The starting design is a 68-residue minibinder that lays two helices against basic phospholipase A2 Ph-TX1.

Target sequence: DLWEFGKMILKETGKNPFPYYGAYGCYCGWGGRGKPKDKTDDRCCFVHDCCRYKKLTGCPKTNDRYSYSWKDLTIVCGEDDPCKELCECDKAAAVCFRENLGTYNKKYRYHLRSLCKKADKPC

Starting design: SDEEDLKEAKEFLTAIQIYAQQGNFRLVRQAVPWVKELLKEAEAEGKRGSVRYKALYAVYKEGKRILQ

Predicted complex (target, then binder):
């Protein structure tokens, strides 16, 4: 869930997850629509949204918490966890955020949803 | 450092205030529990007296007021 994902983001990027990614672009922190603004929005958040949407099967709706650990600097999702696939989505997004910090742009940090025109990108 | 901890807290507060100004109260409702969990984690470590804890507690209190 959000607690685990936020901790992943913090450790991967060194950035406070809510200011940096809580409302970034059109897909980070939102249910997403319109054209992604950049690599962080497109490669990380849009992909993450699609990943989580597809991976809800098997994970309890009332408690989507999962177990994970760190082995050296790598996130390791719990092998027997019924929400393992959601963990993998969150892991991929956190790593993606780190990999794309080079093009992160503060102008998208508090992006207004009204600027995300309706041109849905299909998963 | 104390300076980094105060900066962390100010970043959270700024985000919560901007979310509220934009009418995005869903994000405030997500952010406030996150800060509360950070406070709980610090409490478990015995750090209620730290600069970080006190600053984050002030942010949590303000976030709760915004959601009233």
């Amino acid at each position: 869930d959000l607690w685990e994902f936020g901790k992943m983001i913090l450790k991967e990027t060194g950035k406070n997850p809510f200011p940096y990614y809580g409302a970034y672009g059109c897909y980070c922190g939102w249910g997403g629509r319109g054209k992604p603004k950049d690599k962080t929005d497109d490669r990380c958040c849009f992909v993450h949204d699609c990943c989580r949407y597809k991976k809800l099967t098997g994970c309890p709706k009332t408690n989507d918490r999962y177990s994970y650990s760190w082995k050296d600097l790598t996130i390791v999702c719990g092998e027997d966890d019924p929400c393992k696939e959601l963990c993998e989505c969150d892991k991929a997004a956190a790593v993606c955020f780190r990999e794309n910090l080079g093009t992160y742009n503060k102008k998208y940090r508090y992006h207004l949803r009204s600027l995300c025109k309706k041109a849905d990108k299909p998963c | 450092s104390d300076e980094e901890d105060l900066k962390e807290a100010k970043e959270f507060l700024t985000a919560i205030q901007i979310y509220a100004q934009q009418g995005n109260f869903r994000l405030v409702r997500q952010a406030v529990p996150w800060v509360k969990e950070l406070l709980k984690e610090a409490e478990a470590e015995g750090k209620r007296g730290s600069v970080r804890y006190k600053a984050l507690y002030a942010v949590y209190k303000e976030g709760k007021r915004i959601l009233q």

Binder helix 1 runs past target Asn16, Pro19 and Tyr110, and its Tyr19 and Gln22 hydrogen bond to the target backbone. Binder Asn24, in the following loop, meets target Trp30. Helix 2 covers target Trp3 and Phe18, with binder Trp34 touching both. All structures and binding outcomes here come from computation, not experiment. Mutations are always in the binder, and each variant is built on and compared with the reference, the best design up to that point.

The binder bearing Tyr19 to Phe, Leu27 to Phe, Glu37 to Val and Glu41 to Trp is predicted to engage the target far less tightly than the reference. It cannot be placed reliably. Phe19 lacks the hydroxyl that bonds to the backbone of target Phe18, and Trp41 cannot keep the salt bridge to target Lys7, so either loss may contribute.

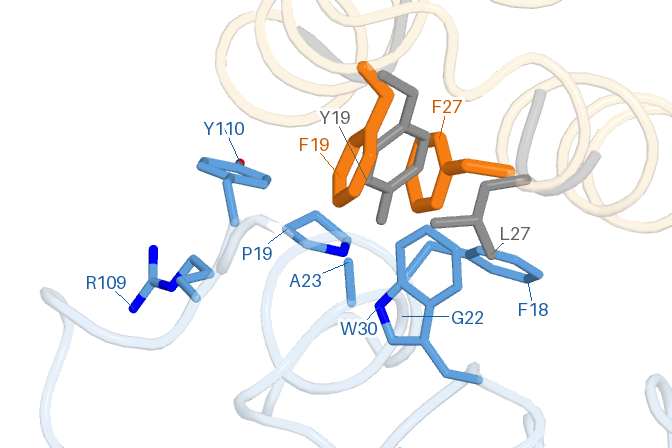
Tyr19 to Phe and Leu27 to Phe, overlaid on the reference pose, with old side chains gray, new ones orange and target residues, including Phe18, Ala23 and Tyr110, blue. Each close-up shows one of several predicted models, with close polar atoms joined by dashes; the discussion ignores those that don't recur across predictions.

The variant with Phe12 to Tyr, Ala31 to Gln, Leu38 to Tyr and Glu41 to Tyr is expected to bind far less strongly. No dependable pose emerges. In the reference, Ala31 lies against target Phe18, while Leu38 and Glu41 touch target Trp3. Larger side chains may crowd this face, though no single mutation can be blamed.

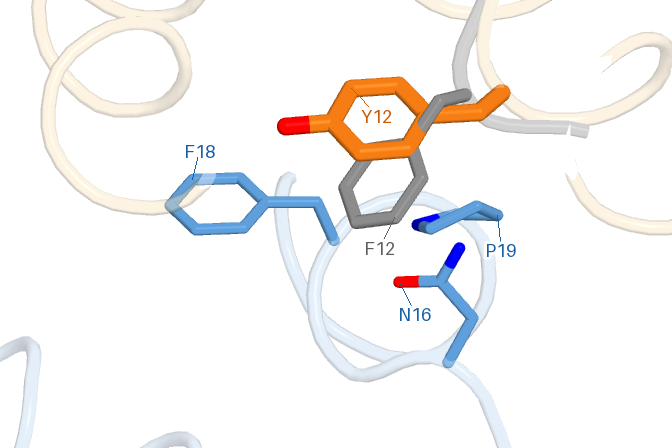
Phe12 to Tyr, overlaid on the reference pose beside target Asn16, Phe18 and Pro19.

With Asn24 to Val, predicted affinity is about maintained. Valine touches target Trp30 as asparagine does. Elsewhere, binder Glu8 gains a hydrogen bond to target Asn16 and binder Thr14 reaches target Tyr110, while binder Gln22 loses its bond to the Tyr110 backbone. These changes may offset each other, and the mutation is not kept.

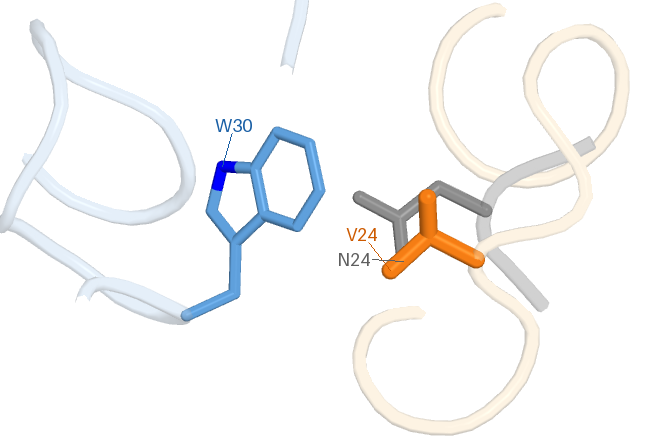
Asn24 to Val beside target Trp30.

The computed binding outcome for Leu27 to His is a wash. Leucine rests against target Gly22 and Ala23. Histidine keeps Ala23, hydrogen bonds to the Gly22 backbone and extends to target Gly29 and Trp30. The cost of shielding a polar ring from water may cancel those additions, and Leu27 stays.

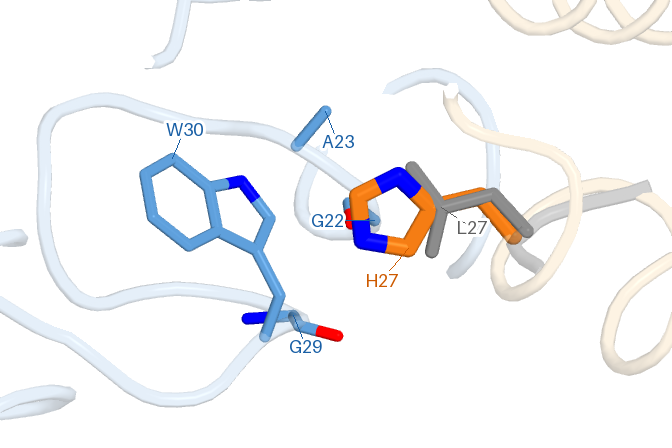
Leu27 to His with target Gly22, Ala23, Gly29 and Trp30.

Combining Glu11 to His, Phe12 to Val, Gln22 to Met and Glu41 to Tyr is likely a large setback. The binder's position becomes uncertain. Methionine cannot reproduce the glutamine side chain's bond to the backbone of target Tyr110, and tyrosine has no charge to pair with target Lys7. The other mutations could also disturb contacts at target Asn16 and Pro19.

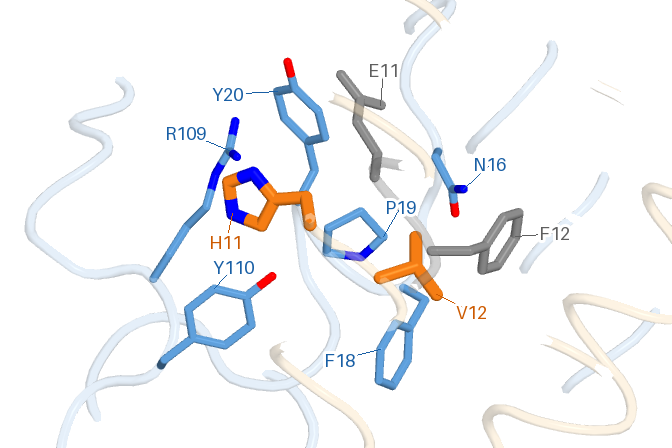
Glu11 to His and Phe12 to Val near target Asn16, Phe18, Pro19 and Tyr110.

Phe12 to Lys with Tyr19 to Phe seems to hurt predicted binding badly, and leaves no trustworthy pose. The pair replaces a ring beside target Asn16 with a flexible, charged chain and removes the hydroxyl that bonds to the backbone of target Phe18. This and the earlier Phe19 variant both fare poorly, which suggests that the hydroxyl matters, although neither isolates it.

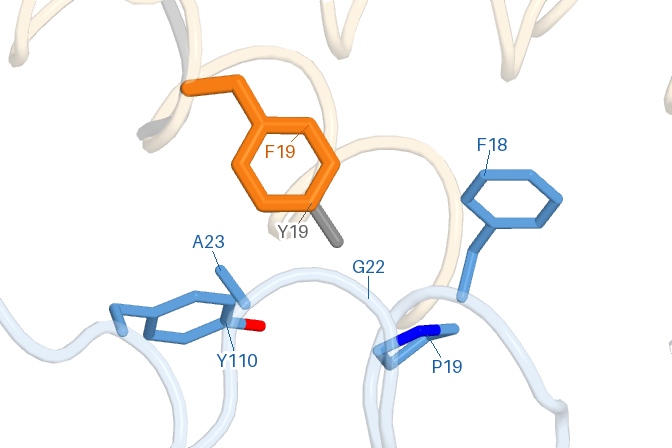
Tyr19 to Phe, overlaid on the reference pose near target Phe18, Ala23 and Tyr110.

The binder bearing Ala15 to Trp and Trp34 to Leu is expected to hold the target far less tightly than the reference. Its placement is unresolved. Ala15 fits against target Pro19 and Tyr110, where tryptophan may find no room. Leucine, meanwhile, may underfill the site that Trp34 occupies among target Trp3, Gly6, Lys7, Pro17 and Phe18.

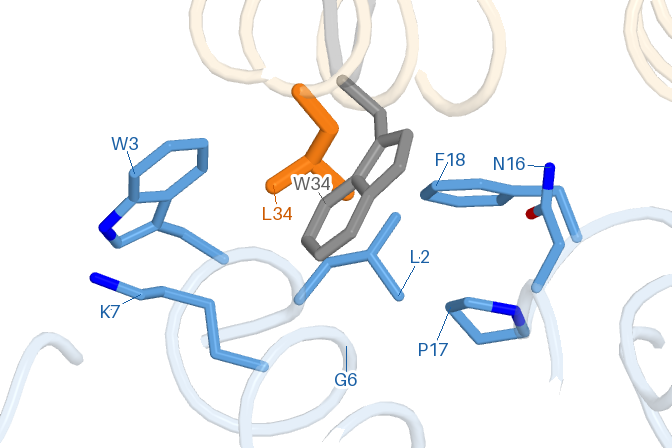
Trp34 to Leu among target Trp3, Gly6, Lys7, Pro17 and Phe18.

The variant with Phe12 to Asp, Ala15 to Gln, Tyr19 to His and Gln30 to Ile is predicted to bind much less strongly. The binder shifts. Position 19 trades its bond to the backbone of target Phe18 for one to that of Tyr110, which binder Gln22 releases. Position 30 moves from target Leu2 and Phe18 to Gly22 and Gly29. The new contacts appear to be poor substitutes for the old fit.

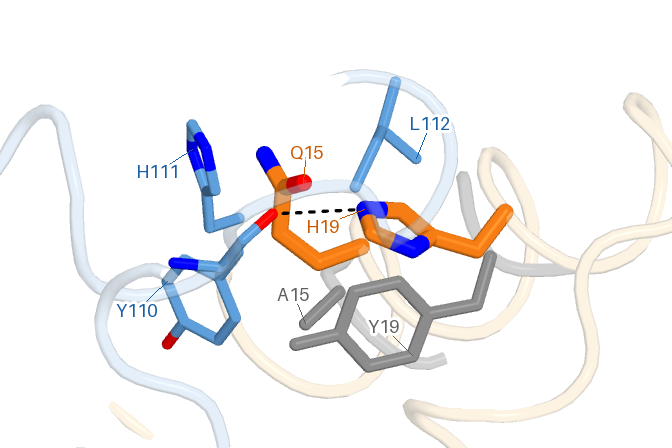
Tyr19 to His and Ala15 to Gln near target Tyr110, His111 and Leu112, with the old binder overlaid on the new pose.

With Ile18 to Thr and Trp34 to Phe, predicted affinity improves. The smaller, more polar Thr18 still touches target Tyr110. Phe34 keeps target Trp3, Gly6, Pro17 and Phe18 but no longer reaches Lys7. A compact ring may suit this largely nonpolar site, though the comparison cannot separate the two mutations. This variant becomes the reference.

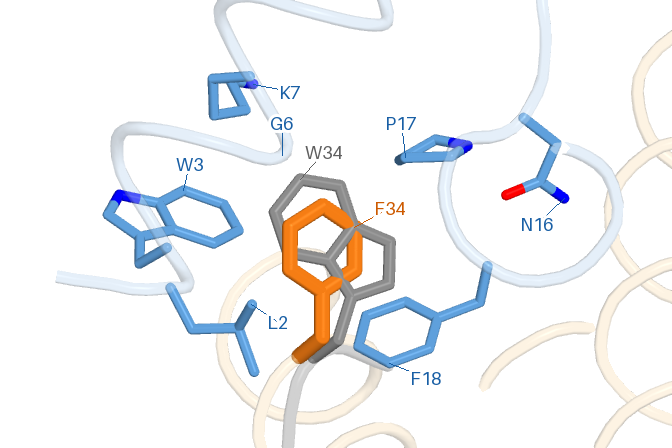
Trp34 to Phe with target Trp3, Gly6, Lys7, Pro17 and Phe18.

The computed outcome for Phe12 to Tyr, Gln22 to Arg, Phe34 to Trp and Glu37 to Asn, against that new reference, is a gain. Tyr12 stays on target Asn16 and exchanges Phe18 for Pro19. Arg22 retains the backbone bond to target Tyr110 and the Leu112 contact, and now also lies against Tyr110, a plausible benefit of its longer chain. Trp34 regains target Lys7, Asn37 stays on target Trp3, and binder Glu41 picks up Trp3 too. The credit cannot be divided, and all four mutations carry forward alongside Thr18.

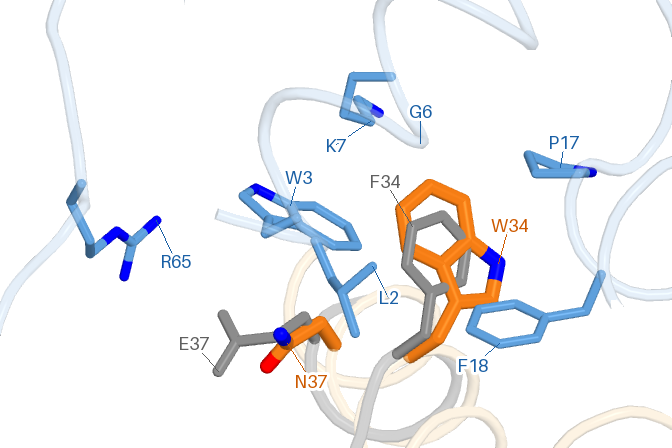
Phe34 to Trp and Glu37 to Asn near target Trp3, Lys7 and Phe18.

Glu8 to Arg with Thr18 to Asn is likely a major setback. Glu8 only grazes target Asn16, whereas Arg8 hydrogen bonds to it and to the backbone of target Gly14. Asn18 still meets target Tyr110. On helix 2, however, Gln30 loses target Leu2 and Trp34 loses target Lys7. The contacts do not readily explain so large a drop.

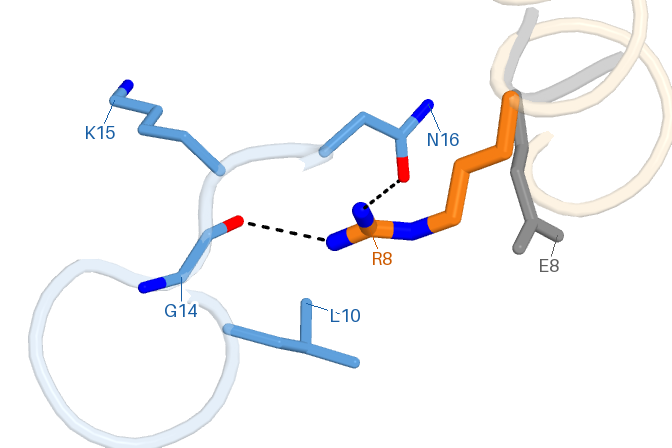
Glu8 to Arg beside target Leu10, Gly14, Lys15 and Asn16.

Asn24 to Phe with Leu27 to Ile seems not to matter for predicted binding. Phe24 adds target Tyr110 and Leu112 to the existing Trp30 contact, and Ile27 exchanges target Gly22 for Phe18, Ala23 and Trp30. Binder Tyr19 also gains a bond to the backbone of target Ala23. Broader contact in this region again brings no clear benefit, so the reference stands.

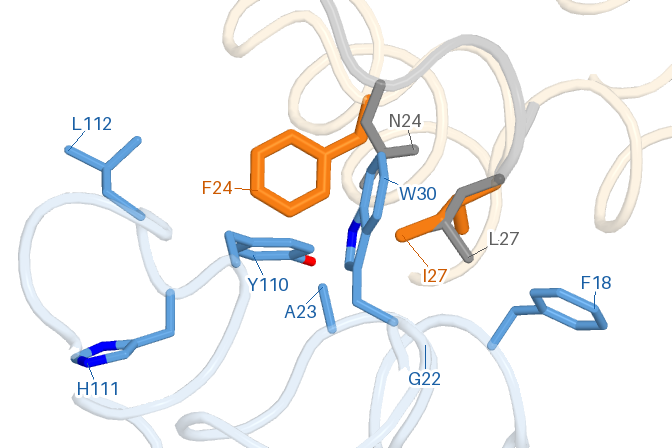
Leu27 to Ile and Asn24 to Phe with target Phe18, Ala23, Trp30, Tyr110 and Leu112.

The binder bearing Asn37 to Ile is modelled as engaging the target less tightly than the reference. Both side chains touch target Trp3, but with isoleucine present, binder Leu38 and Glu41 lose that ring. The branched side chain may keep its neighbours from settling against it.

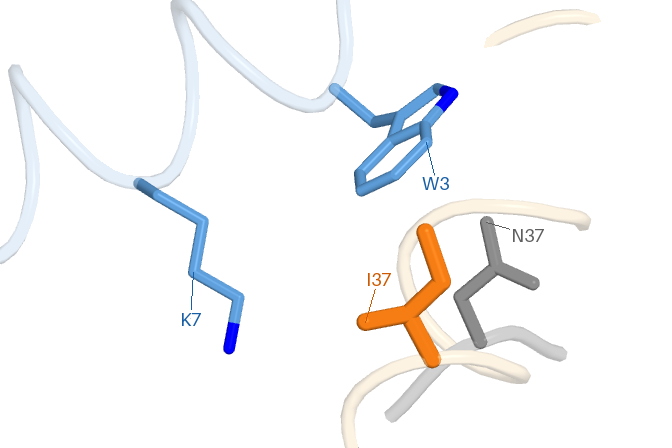
Asn37 to Ile beside target Trp3 and Lys7.

The Trp34 to Phe variant is predicted to bind more strongly. Phenylalanine again gives up target Lys7 while holding Trp3, Gly6, Pro17 and Phe18. Here the mutation stands alone, so the gain belongs to it, perhaps because the smaller ring sits more comfortably over Gly6. This suggests that the earlier variant restoring tryptophan gained through its other mutations. Phe34 joins the reference.

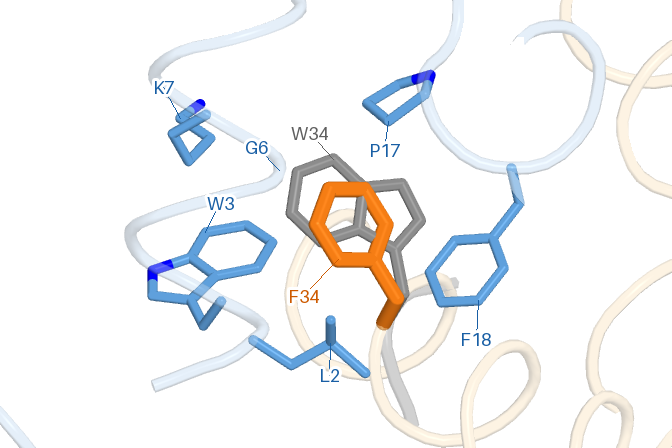
Trp34 to Phe among target Leu2, Trp3, Gly6, Lys7, Pro17 and Phe18.

With Glu11 to Lys, Tyr19 to Thr, Leu27 to Phe and Phe34 to Leu, predicted affinity worsens sharply, and no credible pose remains. Glu11 in the reference hydrogen bonds to target Asn16, a link that lysine may disrupt. Threonine is probably too short to reach the backbone of target Phe18, and Leu34 offers no flat ring to target Trp3 and Phe18. Any of the four mutations could contribute.

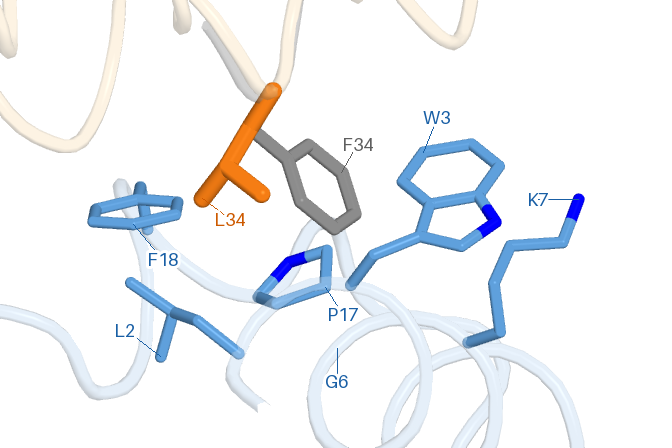
Phe34 to Leu, overlaid on the reference pose among target Trp3, Gly6, Pro17 and Phe18.

The computed binding outcome for Ala15 to Ile is a large loss. This one change leaves the binder without a reliable placement. Alanine's methyl group tucks against target Pro19 and Tyr110, and anything bulkier probably pushes helix 1 away. That reading also fits the variants carrying tryptophan or glutamine here.

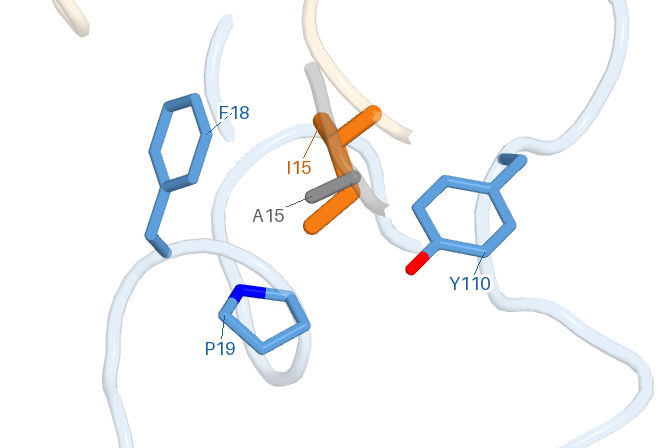
Ala15 to Ile beside target Phe18, Pro19 and Tyr110.

Glu8 to Gln with Gln30 to Arg is likely a setback. Gln8 bonds through its backbone to target Asn16, and Arg30 keeps glutamine's contacts with target Leu2 and Phe18. Binder Tyr12 and Tyr19, however, no longer nestle against target Phe18, and looser packing around that ring may account for the decline.

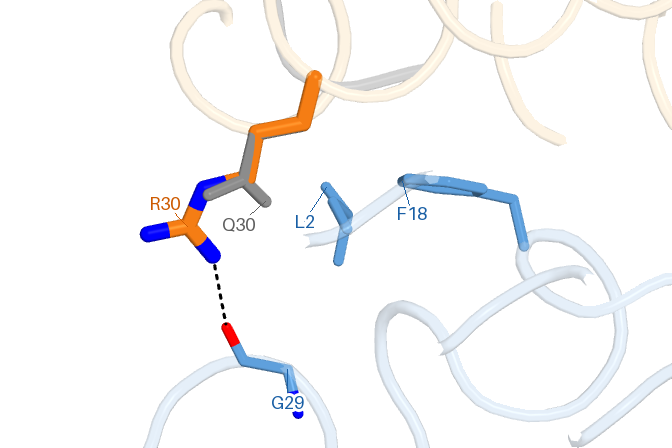
Gln30 to Arg with target Leu2, Phe18 and Gly29.

The best design overall carries Phe12 to Tyr, Ile18 to Thr, Gln22 to Arg, Trp34 to Phe and Glu37 to Asn. It is predicted to bind far better than the start, with a confidently modelled interface.

Final design: SDEEDLKEAKEYLTAIQTYAQRGNFRLVRQAVPFVKNLLKEAEAEGKRGSVRYKALYAVYKEGKRILQ

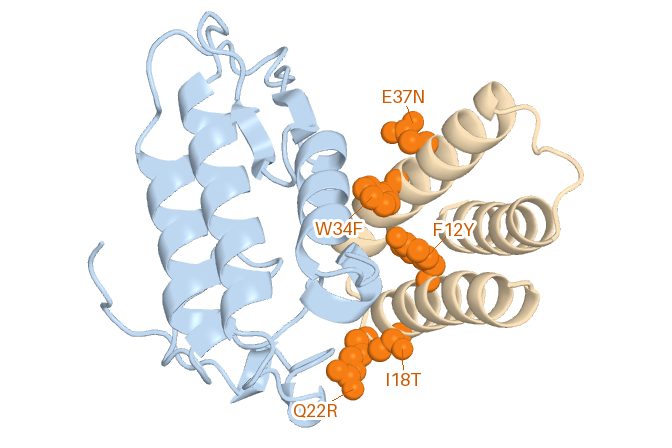
The whole final complex, with the target pale blue, the binder pale orange and side chains that differ from the start as orange spheres.

The predictions favor a binder that closely surrounds target Phe18 while reaching Trp3 with one helix and Tyr110 with the other. The clearest preferences come from single mutations: a small alanine at binder position 15, phenylalanine over tryptophan at 34, and asparagine over isoleucine at 37.

Evidence from grouped mutations is less direct. It favors binder Tyr19 for its hydrogen bond to the target backbone, a long hydrogen bond donor such as arginine at 22, an aromatic ring at 12 and threonine at 18. The best design also keeps Gln30 and a small Ala31 against target Phe18, Leu38 against target Trp3, Glu11 bonded to target Asn16 and Glu41 paired with target Lys7. Binder positions 24 and 27 tolerate several side chains without a clear gain.

The predictions argue against bulk at 15 and, more tentatively, against leucine at 34 or replacing Tyr19 or Glu41. Extra hydrogen bonds at the rim, as at position 8, bring no predicted advantage in variants that also lose contacts nearer the centre.